How does an antibody grip a surface where opposite charges sit side by side? The site in question has a helix carrying both acidic and basic side chains, a loop with exposed backbone, and a patch of hydrophobic residues. A side chain that suits one neighbour may repel the next. The target is late endosomal/lysosomal adaptor and MAPK and MTOR activator 4 from Chironomini, or possibly one domain of it.

Target sequence: MNIFNAISSNLLGHLVVTSDGAVLASSGDLENDEKTSDILYKLINIASSLDPSVFQKNSLQRLTIAYDDFCYVVCFSNRKFYIAKKKILK

Starting antibody Fv: VH: QVQLKESGPGLVAPSQSLSITCTVSGLSISKYRFNWVRQPPGKGLEWLGMIYRSGYVDYNSTLKSRLSISKDNSKSQIFLKMNSLQTIDDARYYCVRGGERGPAFAYWGQGTLVTVSA VL: QAVVTQESALTTSPGETVTLTCRSSTGAVTQFHFANWVQEKPDHLFTGLIGATDNRAPGVPARFSGSLIGDKAALTITGAQTEDEAIYFCALRPFGDWVFGGGTKLTVL

The predicted pose of the binder on its target:
């Protein structure tokens, strides 16, 4: 999965996490950041349960958590979580 | 050959602290995640927490105030400490390693029995 | 207060297909509950079979498979064998804690 290249050059860090929570790869601000990985892993679980009637035929595509100057983007594909921390430019 | 061996006190007086050591052979614990799980006599399993490679710990939210999980990579040991034990804490305590690309609860030790007696 | 529920007991015969289920009190089980299946044999011999709903651990026989069926996680044993007689636990992660079910005693006669 190459979501990190497709999004922008504003990448501050990344994580690739197995569906069971193990960190396979990491870089930058997220290098070996298992705490952030664990928190986002839990949040996507909760988000996937938001409204069963809306999600019956659709899968969760991505979860974005935006702060003033940066965001996290979480995608699930091929039994892995792909997590990007990205700078938000004005 | 990978082995997980729990070592604990056997008997603990009420209100005292429990310390259990999981000694791991056959692999580097710095590369894997480990769980503590307990089974009260005649009952099901209860997850206590998970320690990540970095030392970050995710605790069972209802027990967190009484638990401490840590490790020493150089000794190949993972530690469980639990405070303020009562008879409800009677159980066999297990050290459990997650699979590299498999189940979160892939490989189990034999467990160590802990009894809290008045 | 999530509760994970399994059948207390099931009986099957050698060669039969049997399916064990795992339900959450929090609602439908999805891939984001990361269902795990663990086998317990005497004496306290635990083995992880399945993680992340359907991901079989290395060395686990192909007759064991995991899936989502309706609102539940499921463990299917296709062609049960006498050595499959055991207690089977599922674990789900509905709110960040791992929660185990009560276990299903599978008898193979």

Every structure and every verdict on binding here comes from computation, not measurement. Binder residues are marked HC (heavy chain) or LC (light chain), and unmarked residues belong to the target. Numbering runs sequentially along each chain. Each trial is compared with the parent sequence, the best design up to that point.

## Trial 1: HC D58F

HC D58, in CDR-H2, forms a salt bridge with K42 but also rests against the like-charged D38. After HC D58F, does the binder bind more or less avidly?

Far less avidly, the prediction says. No reliable pose emerges, so the new contacts are unknown. A bulky ring with no polar group is probably a poor partner for these charged helix residues.

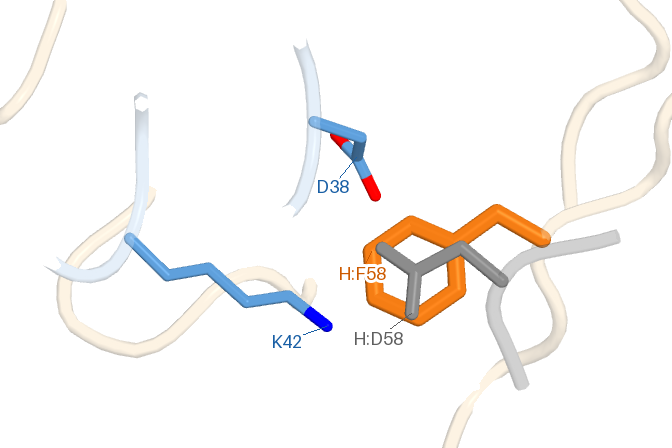
HC D58F beside D38 and K42, with the old side chain in gray, the new in orange and target residues in blue. Only one of the repeated predictions is pictured each time, with dashes for its possible hydrogen bonds; some don't hold up in repeat predictions, and the text doesn't count them.

## Trial 2: HC R53L, HC P103S, LC Q31G

HC R53 holds E34 by a salt bridge and a backbone hydrogen bond, HC P103 grazes D20, and LC Q31 leans on F76. What do HC R53L, HC P103S and LC Q31G do to binding?

They greatly weaken predicted binding, and again the pose is too uncertain to read. Leucine cannot form the salt bridge, but any of the swaps could be responsible.

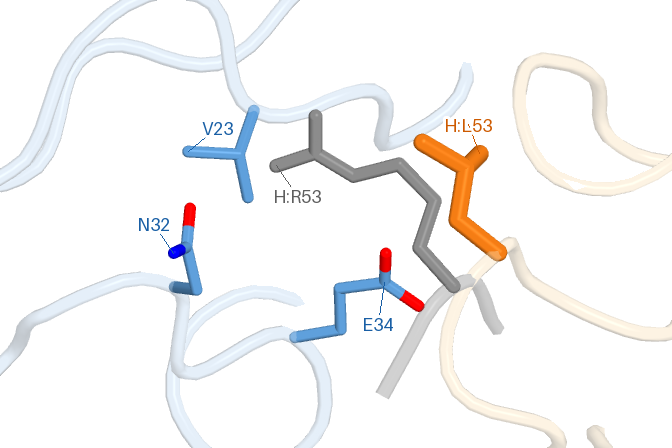
HC R53L with V23, N32 and E34.

## Trial 3: HC Y52T, HC R53N

HC Y52 lies against E34 and D38 and hydrogen-bonds to D38, while HC R53 pairs with E34. Would HC Y52T with HC R53N leave the binder binding any differently?

Yes, more weakly in the model. Both new residues hydrogen-bond to E34, but the salt bridge is gone and threonine falls short of D38. Short polar side chains seem unable to replace that reach and charge.

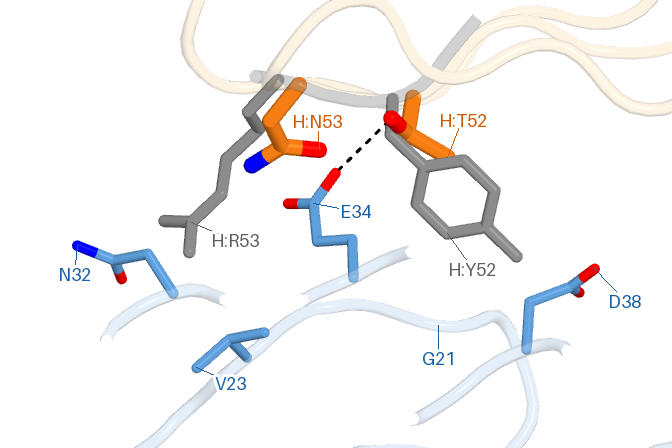
HC Y52T and HC R53N with G21, V23, N32, E34 and D38.

## Trial 4: HC D58T, HC F105L

HC D58 sits between attractive K42 and repulsive D38, and HC F105, in CDR-H3, has no lasting target contact. True or false: HC D58T with HC F105L strengthens binding.

True, predicted binding improves, and both swaps enter the parent sequence. HC T58 packs against D38 and hydrogen-bonds to K42, although HC Y56 loses a hydrogen bond to D38. A small neutral hydroxyl plausibly satisfies the lysine without repelling the aspartate. HC L105 stays off the target, yet it may share the credit.

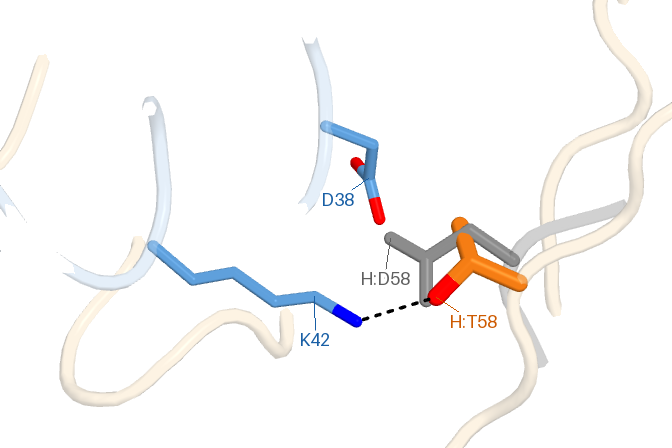
HC D58T with D38 and K42.

## Trial 5: HC S54N, HC T58E, HC R101Y

HC S54 hydrogen-bonds to E34, HC T58 touches D38 and K42, and HC R101 rests on L24. After HC S54N, HC T58E and HC R101Y, is binding more or less avid?

Much less avid, by the computation. HC N54 only brushes N32 and E34, while HC Y101 keeps the L24 contact. HC E58 restores the K42 salt bridge along with the like charge beside D38. That repulsion and the lost hydrogen bonds to E34 are both reasonable suspects.

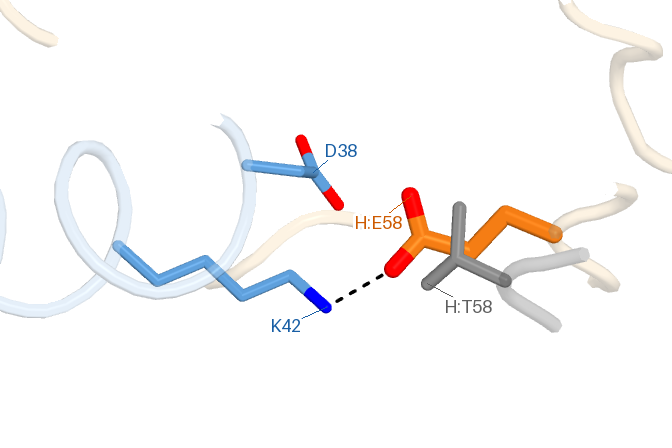
HC T58E with D38 and K42.

## Trial 6: HC G99T

HC G99, in CDR-H3, makes no steady contact with the target. What does HC G99T do to binding?

It strengthens modelled binding and is carried forward. The threonine makes no steady contact either. Elsewhere LC A52 settles against D20 and LC F32 leaves L60, which hardly explains the gain. Replacing a flexible glycine may help set the loop's shape.

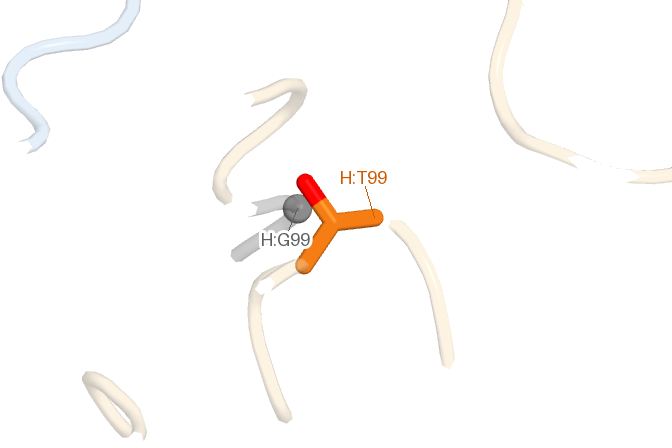
HC G99T, with no target residue near enough to draw.

## Trial 7: LC F95M

LC F95, in CDR-L3, just skims N45 and I46. Would LC F95M make the binder bind any differently?

No, essentially no differently in the prediction, so the parent sequence stays. Methionine skims the same residues, and LC G96 gains a backbone hydrogen bond to N45. So marginal a position apparently accepts either hydrophobic side chain.

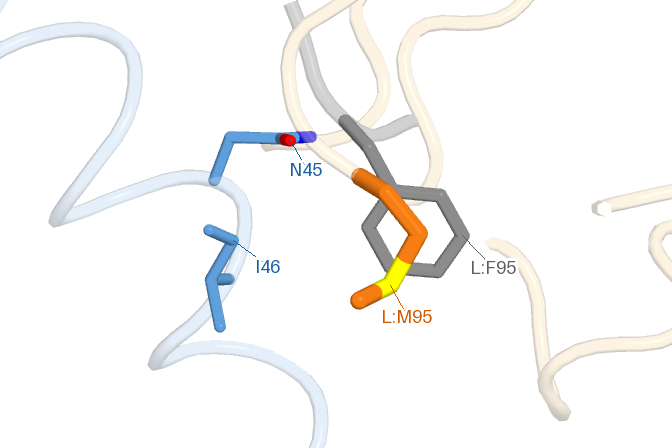
LC F95M with N45 and I46.

## Trial 8: HC P103G

HC P103, in CDR-H3, makes only glancing contact with D20. True or false: HC P103G strengthens binding.

False; computed binding gets much weaker. The backbones of HC G103 and HC A104 now hydrogen-bond to D20, and HC R33 forms a salt bridge with it. However, LC A52 and LC N55 lose their hydrogen bonds to D20, and HC R101 leaves L24. Proline's rigid ring probably shapes the loop, which would also fit the loss seen when serine stood here in trial 2.

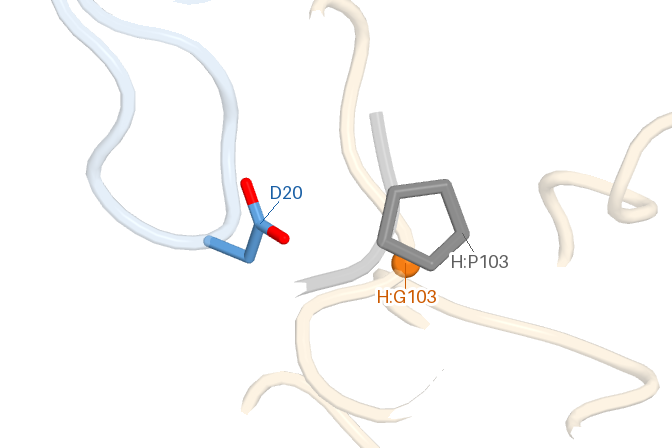
HC P103G with D20.

## Trial 9: HC Y52R, HC R101H

HC Y52 spans E34 and D38, hydrogen-bonding to the latter, and HC R101 lies on L24. After HC Y52R and HC R101H, does the binder hold on more or less avidly?

Far less avidly, the model suggests. HC R52 forms a salt bridge with D38, and HC H101 keeps L24 while adding a backbone hydrogen bond to T18. HC T58 loses its bond to K42, but the contacts scarcely account for so large a drop. An arginine next to HC R53 may crowd positive charge into the loop.

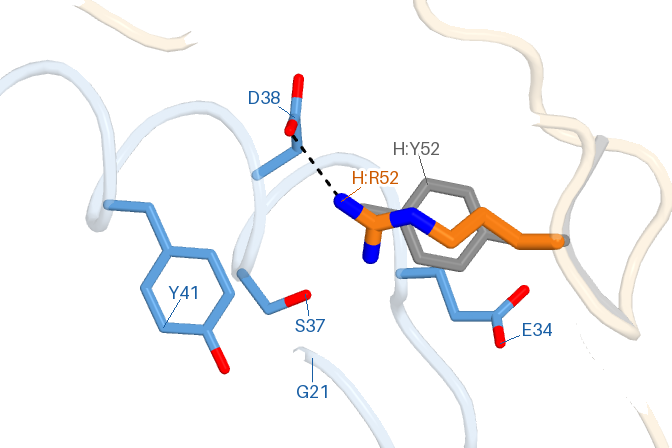
HC Y52R with G21, E34, S37, D38 and Y41.

## Trial 10: HC R101Y, LC F32I, LC F34A

HC R101 touches L24. In CDR-L1, LC F32 covers I44, S48, F76 and F81 and makes a backbone hydrogen bond to N45, while LC F34 contacts S19, Y41 and F81. What do HC R101Y, LC F32I and LC F34A do to binding?

They strengthen predicted binding, and all three join the parent sequence. LC I32 nestles against I44, N45 and F81, with a backbone hydrogen bond to Y41. LC A34 touches only S19, and HC Y101 stays on L24. Elsewhere HC R33 and HC Y52 gain contact with G21, and HC R53 bonds to N32. Smaller light-chain residues may let the antibody seat better, though no swap is isolated. HC R101Y was also part of the loss in trial 5.

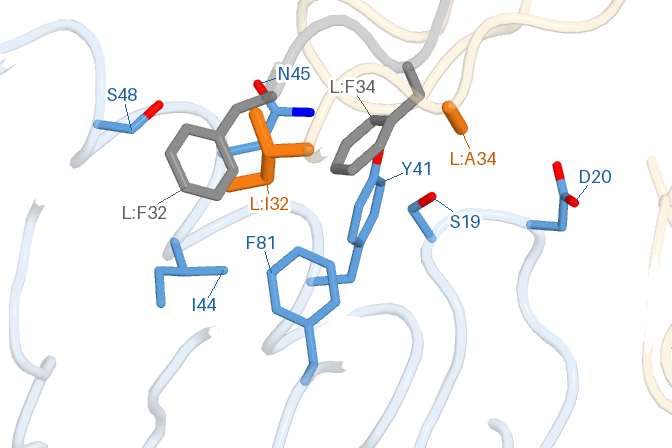
LC F32I and LC F34A with S19, D20, Y41, I44, N45, S48 and F81.

## Trial 11: HC R33Q, HC Y52D, HC G102D

HC R33, in CDR-H1, hydrogen-bonds to the D20 backbone and lies over G21 and A22. HC Y52 contacts G21, E34 and D38, and HC G102 grazes D20 and A22. Would HC R33Q, HC Y52D and HC G102D change binding?

Yes, it is predicted to be far weaker. HC Q33 hardly reaches the target, and HC D52 sits near E34. HC D102 bonds to the D20 backbone but brings its charge close to that aspartate. Removing a positive charge while adding acids beside acids likely creates repulsion.

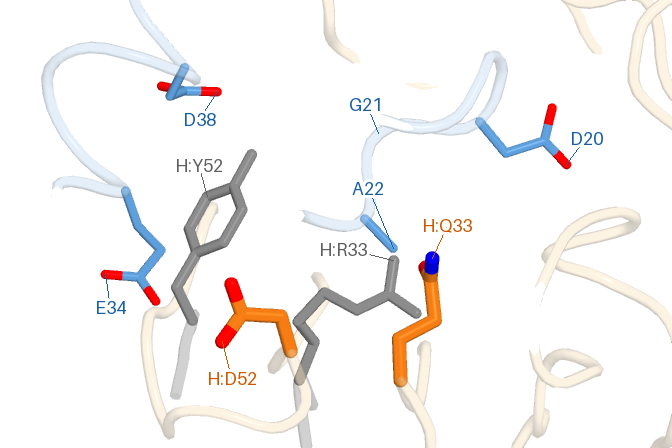
HC R33Q and HC Y52D with D20, G21, A22, E34 and D38.

## Trial 12: HC R33N, HC R53N

HC R33 reaches the loop from D20 to A22, and HC R53 engages N32 and E34. True or false: HC R33N with HC R53N strengthens binding.

False; modelled binding gets weaker. HC N33 bonds to the G21 backbone instead, and HC N53 retains only its backbone hydrogen bond to E34. Asparagine presumably lacks the length and charge that suit these acidic surroundings.

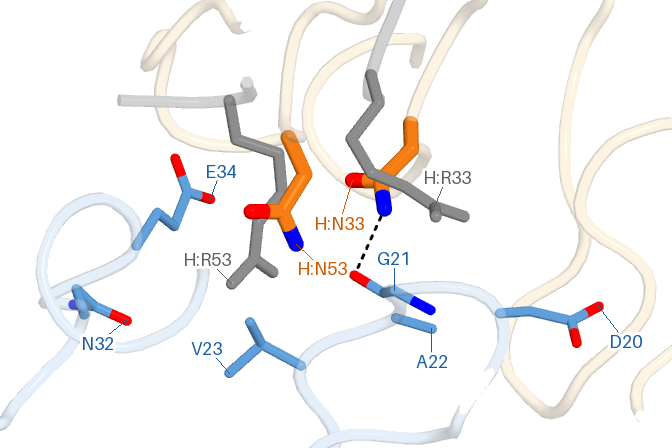
HC R33N and HC R53N with D20, G21, A22, V23, N32 and E34.

## Trial 13: HC Y52E

HC Y52 packs against G21, E34 and D38 and hydrogen-bonds to D38. After HC Y52E alone, is the binder more or less avid?

Less avid, according to the prediction. Glutamate presses against the like-charged E34 and gives up G21 and D38, while HC R53 and HC T58 lose hydrogen bonds to N32 and K42. Since designs with threonine, arginine or aspartate here also fall behind, tyrosine's broad ring and neutral hydroxyl seem to matter.

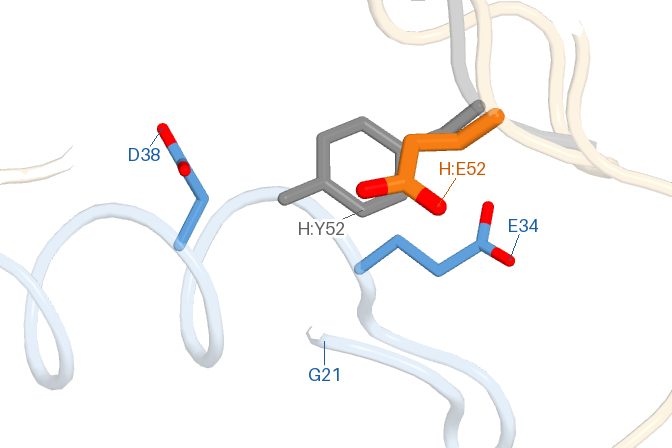
HC Y52E with G21, E34 and D38.

## Trial 14: HC R33Y, HC Y56V

HC R33 bonds to the D20 backbone and covers G21 and A22, while HC Y56 lies along K35 and D38. What do HC R33Y and HC Y56V do to binding?

They weaken computed binding. HC Y33 keeps only A22, and HC V56 touches E34 and K35 but misses D38. The cost could come from the lost backbone bond, the smaller surface laid on the helix, or both.

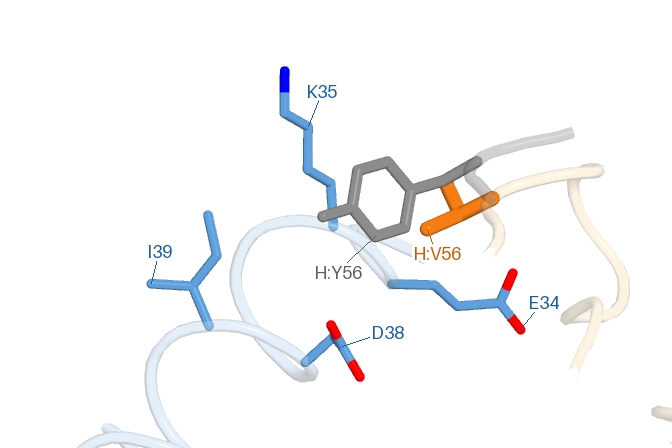
HC Y56V with E34, K35, D38 and I39.

## Trial 15: LC P94T

LC P94, in CDR-L3, lightly brushes N45. Would LC P94T leave binding any different?

No, the model finds essentially no difference, and the swap is not kept. Threonine brushes Y41 and N45. Hydrogen bonds elsewhere appear at D20 and D38 and vanish at K42 and N45, perhaps cancelling out.

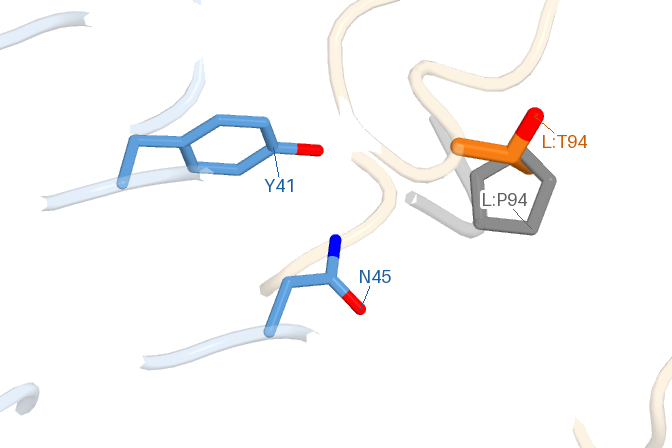
LC P94T with Y41 and N45.

## Trial 16: HC R33H, HC Y56N

HC R33 holds the loop from D20 to A22, and HC Y56 rests on K35 and D38. True or false: HC R33H with HC Y56N strengthens binding.

False; predicted binding falls sharply. HC H33 touches only A22, HC N56 moves over to bond with E34, and HC Y52 loses its packing against G21 and D38. The heavy chain appears to slip without the arginine and the ring.

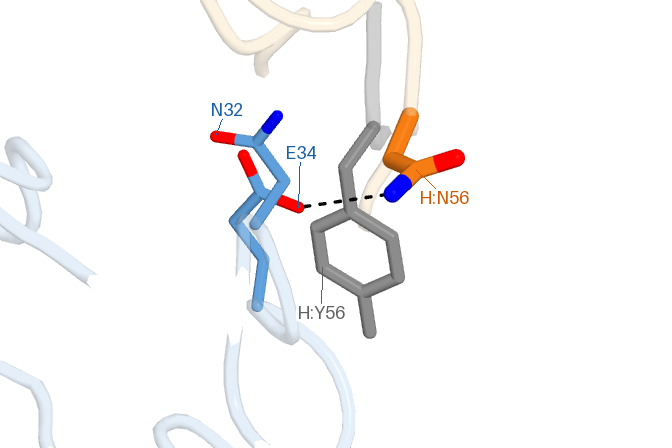
HC Y56N with N32 and E34, the old binder overlaid on the new pose.

## Trial 17: HC Y56F

HC Y56 packs against K35 and D38 in the parent sequence. After HC Y56F, which removes just the hydroxyl, is binding more or less avid?

Apparently neither; computed binding looks unchanged, and tyrosine stays. Phenylalanine makes the same contacts. Together with the valine and asparagine trials, this suggests that the ring does the work here.

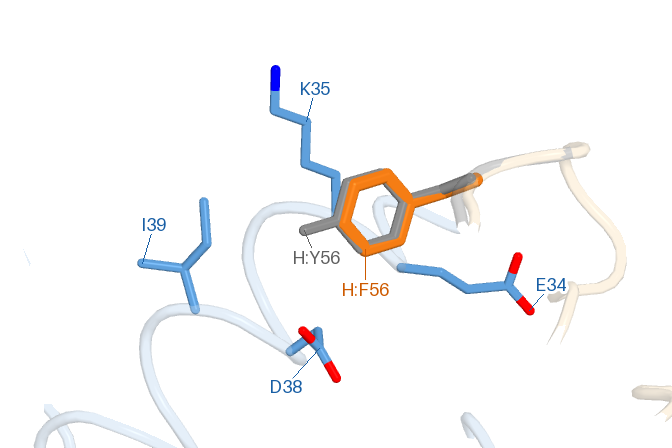
HC Y56F with E34, K35, D38 and I39.

## Trial 18: HC A104S, LC Q31T, LC D54S

HC A104 touches D20, LC Q31 rests on F76 and makes a backbone hydrogen bond to S19, and LC D54 forms a salt bridge with R79. What do HC A104S, LC Q31T and LC D54S do to binding?

Nothing notable; predicted binding holds steady, and the parent sequence remains. HC S104 still touches D20, LC T31 contacts F76 and R79, and LC S54 hydrogen-bonds to R79. The salt bridge seems replaceable, at least in this combination.

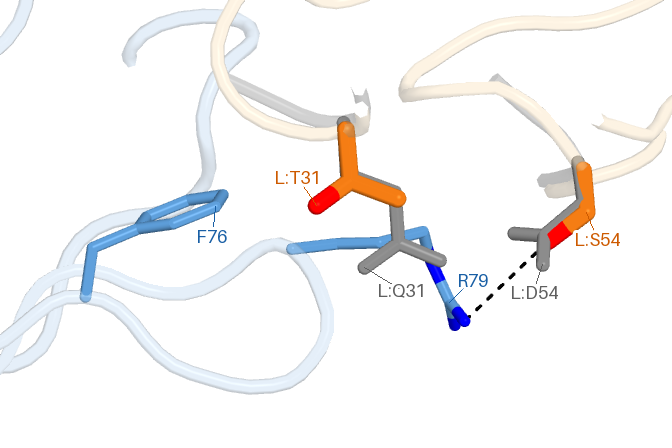
LC Q31T and LC D54S with F76 and R79.

## What the target asks of a binder

The best design comes from trial 10 and carries HC D58T, HC G99T, HC R101Y, HC F105L, LC F32I and LC F34A. It has a confidently modelled interface and is predicted to bind far better than the start.

Final sequence: VH: QVQLKESGPGLVAPSQSLSITCTVSGLSISKYRFNWVRQPPGKGLEWLGMIYRSGYVTYNSTLKSRLSISKDNSKSQIFLKMNSLQTIDDARYYCVRGTEYGPALAYWGQGTLVTVSA VL: QAVVTQESALTTSPGETVTLTCRSSTGAVTQIHAANWVQEKPDHLFTGLIGATDNRAPGVPARFSGSLIGDKAALTITGAQTEDEAIYFCALRPFGDWVFGGGTKLTVL

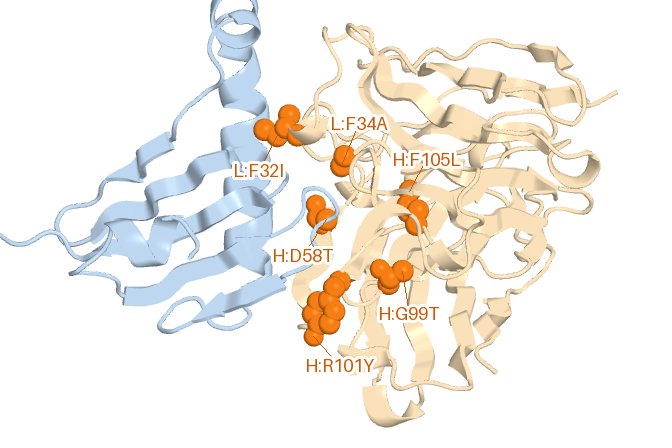
The final complex, with the target in pale blue, the binder in pale orange and side chains that differ from the start as orange spheres.

Along the charged helix, the predictions favor arginine at HC 53 and serine at HC 54 for E34, tyrosine at HC 52 for E34 and D38, an aromatic ring at HC 56 over K35 and D38, and a small neutral hydroxyl at HC 58 between D38 and K42. LC R93, never varied, adds a salt bridge to D38.

At the D20 loop they favor arginine at HC 33, though it was only replaced alongside other swaps. Nearby CDR-H3 does best with threonine at HC 99 and proline at HC 103, probably for their effect on its shape. The favored combination also puts isoleucine at LC 32 against I44 and F81, alanine at LC 34 beside S19, and tyrosine at HC 101 on L24. LC 94 and LC 95, at the margin, tolerate the swaps tried.

The predictions argue against acids beside D20, E34 or D38, a bulky hydrophobe at HC 58, glycine at HC 103, and shorter replacements for the arginines at HC 33 and HC 53. A new salt bridge or hydrogen bond is no assurance of better predicted binding, so weigh each one against its neighbouring charges and the contacts it displaces.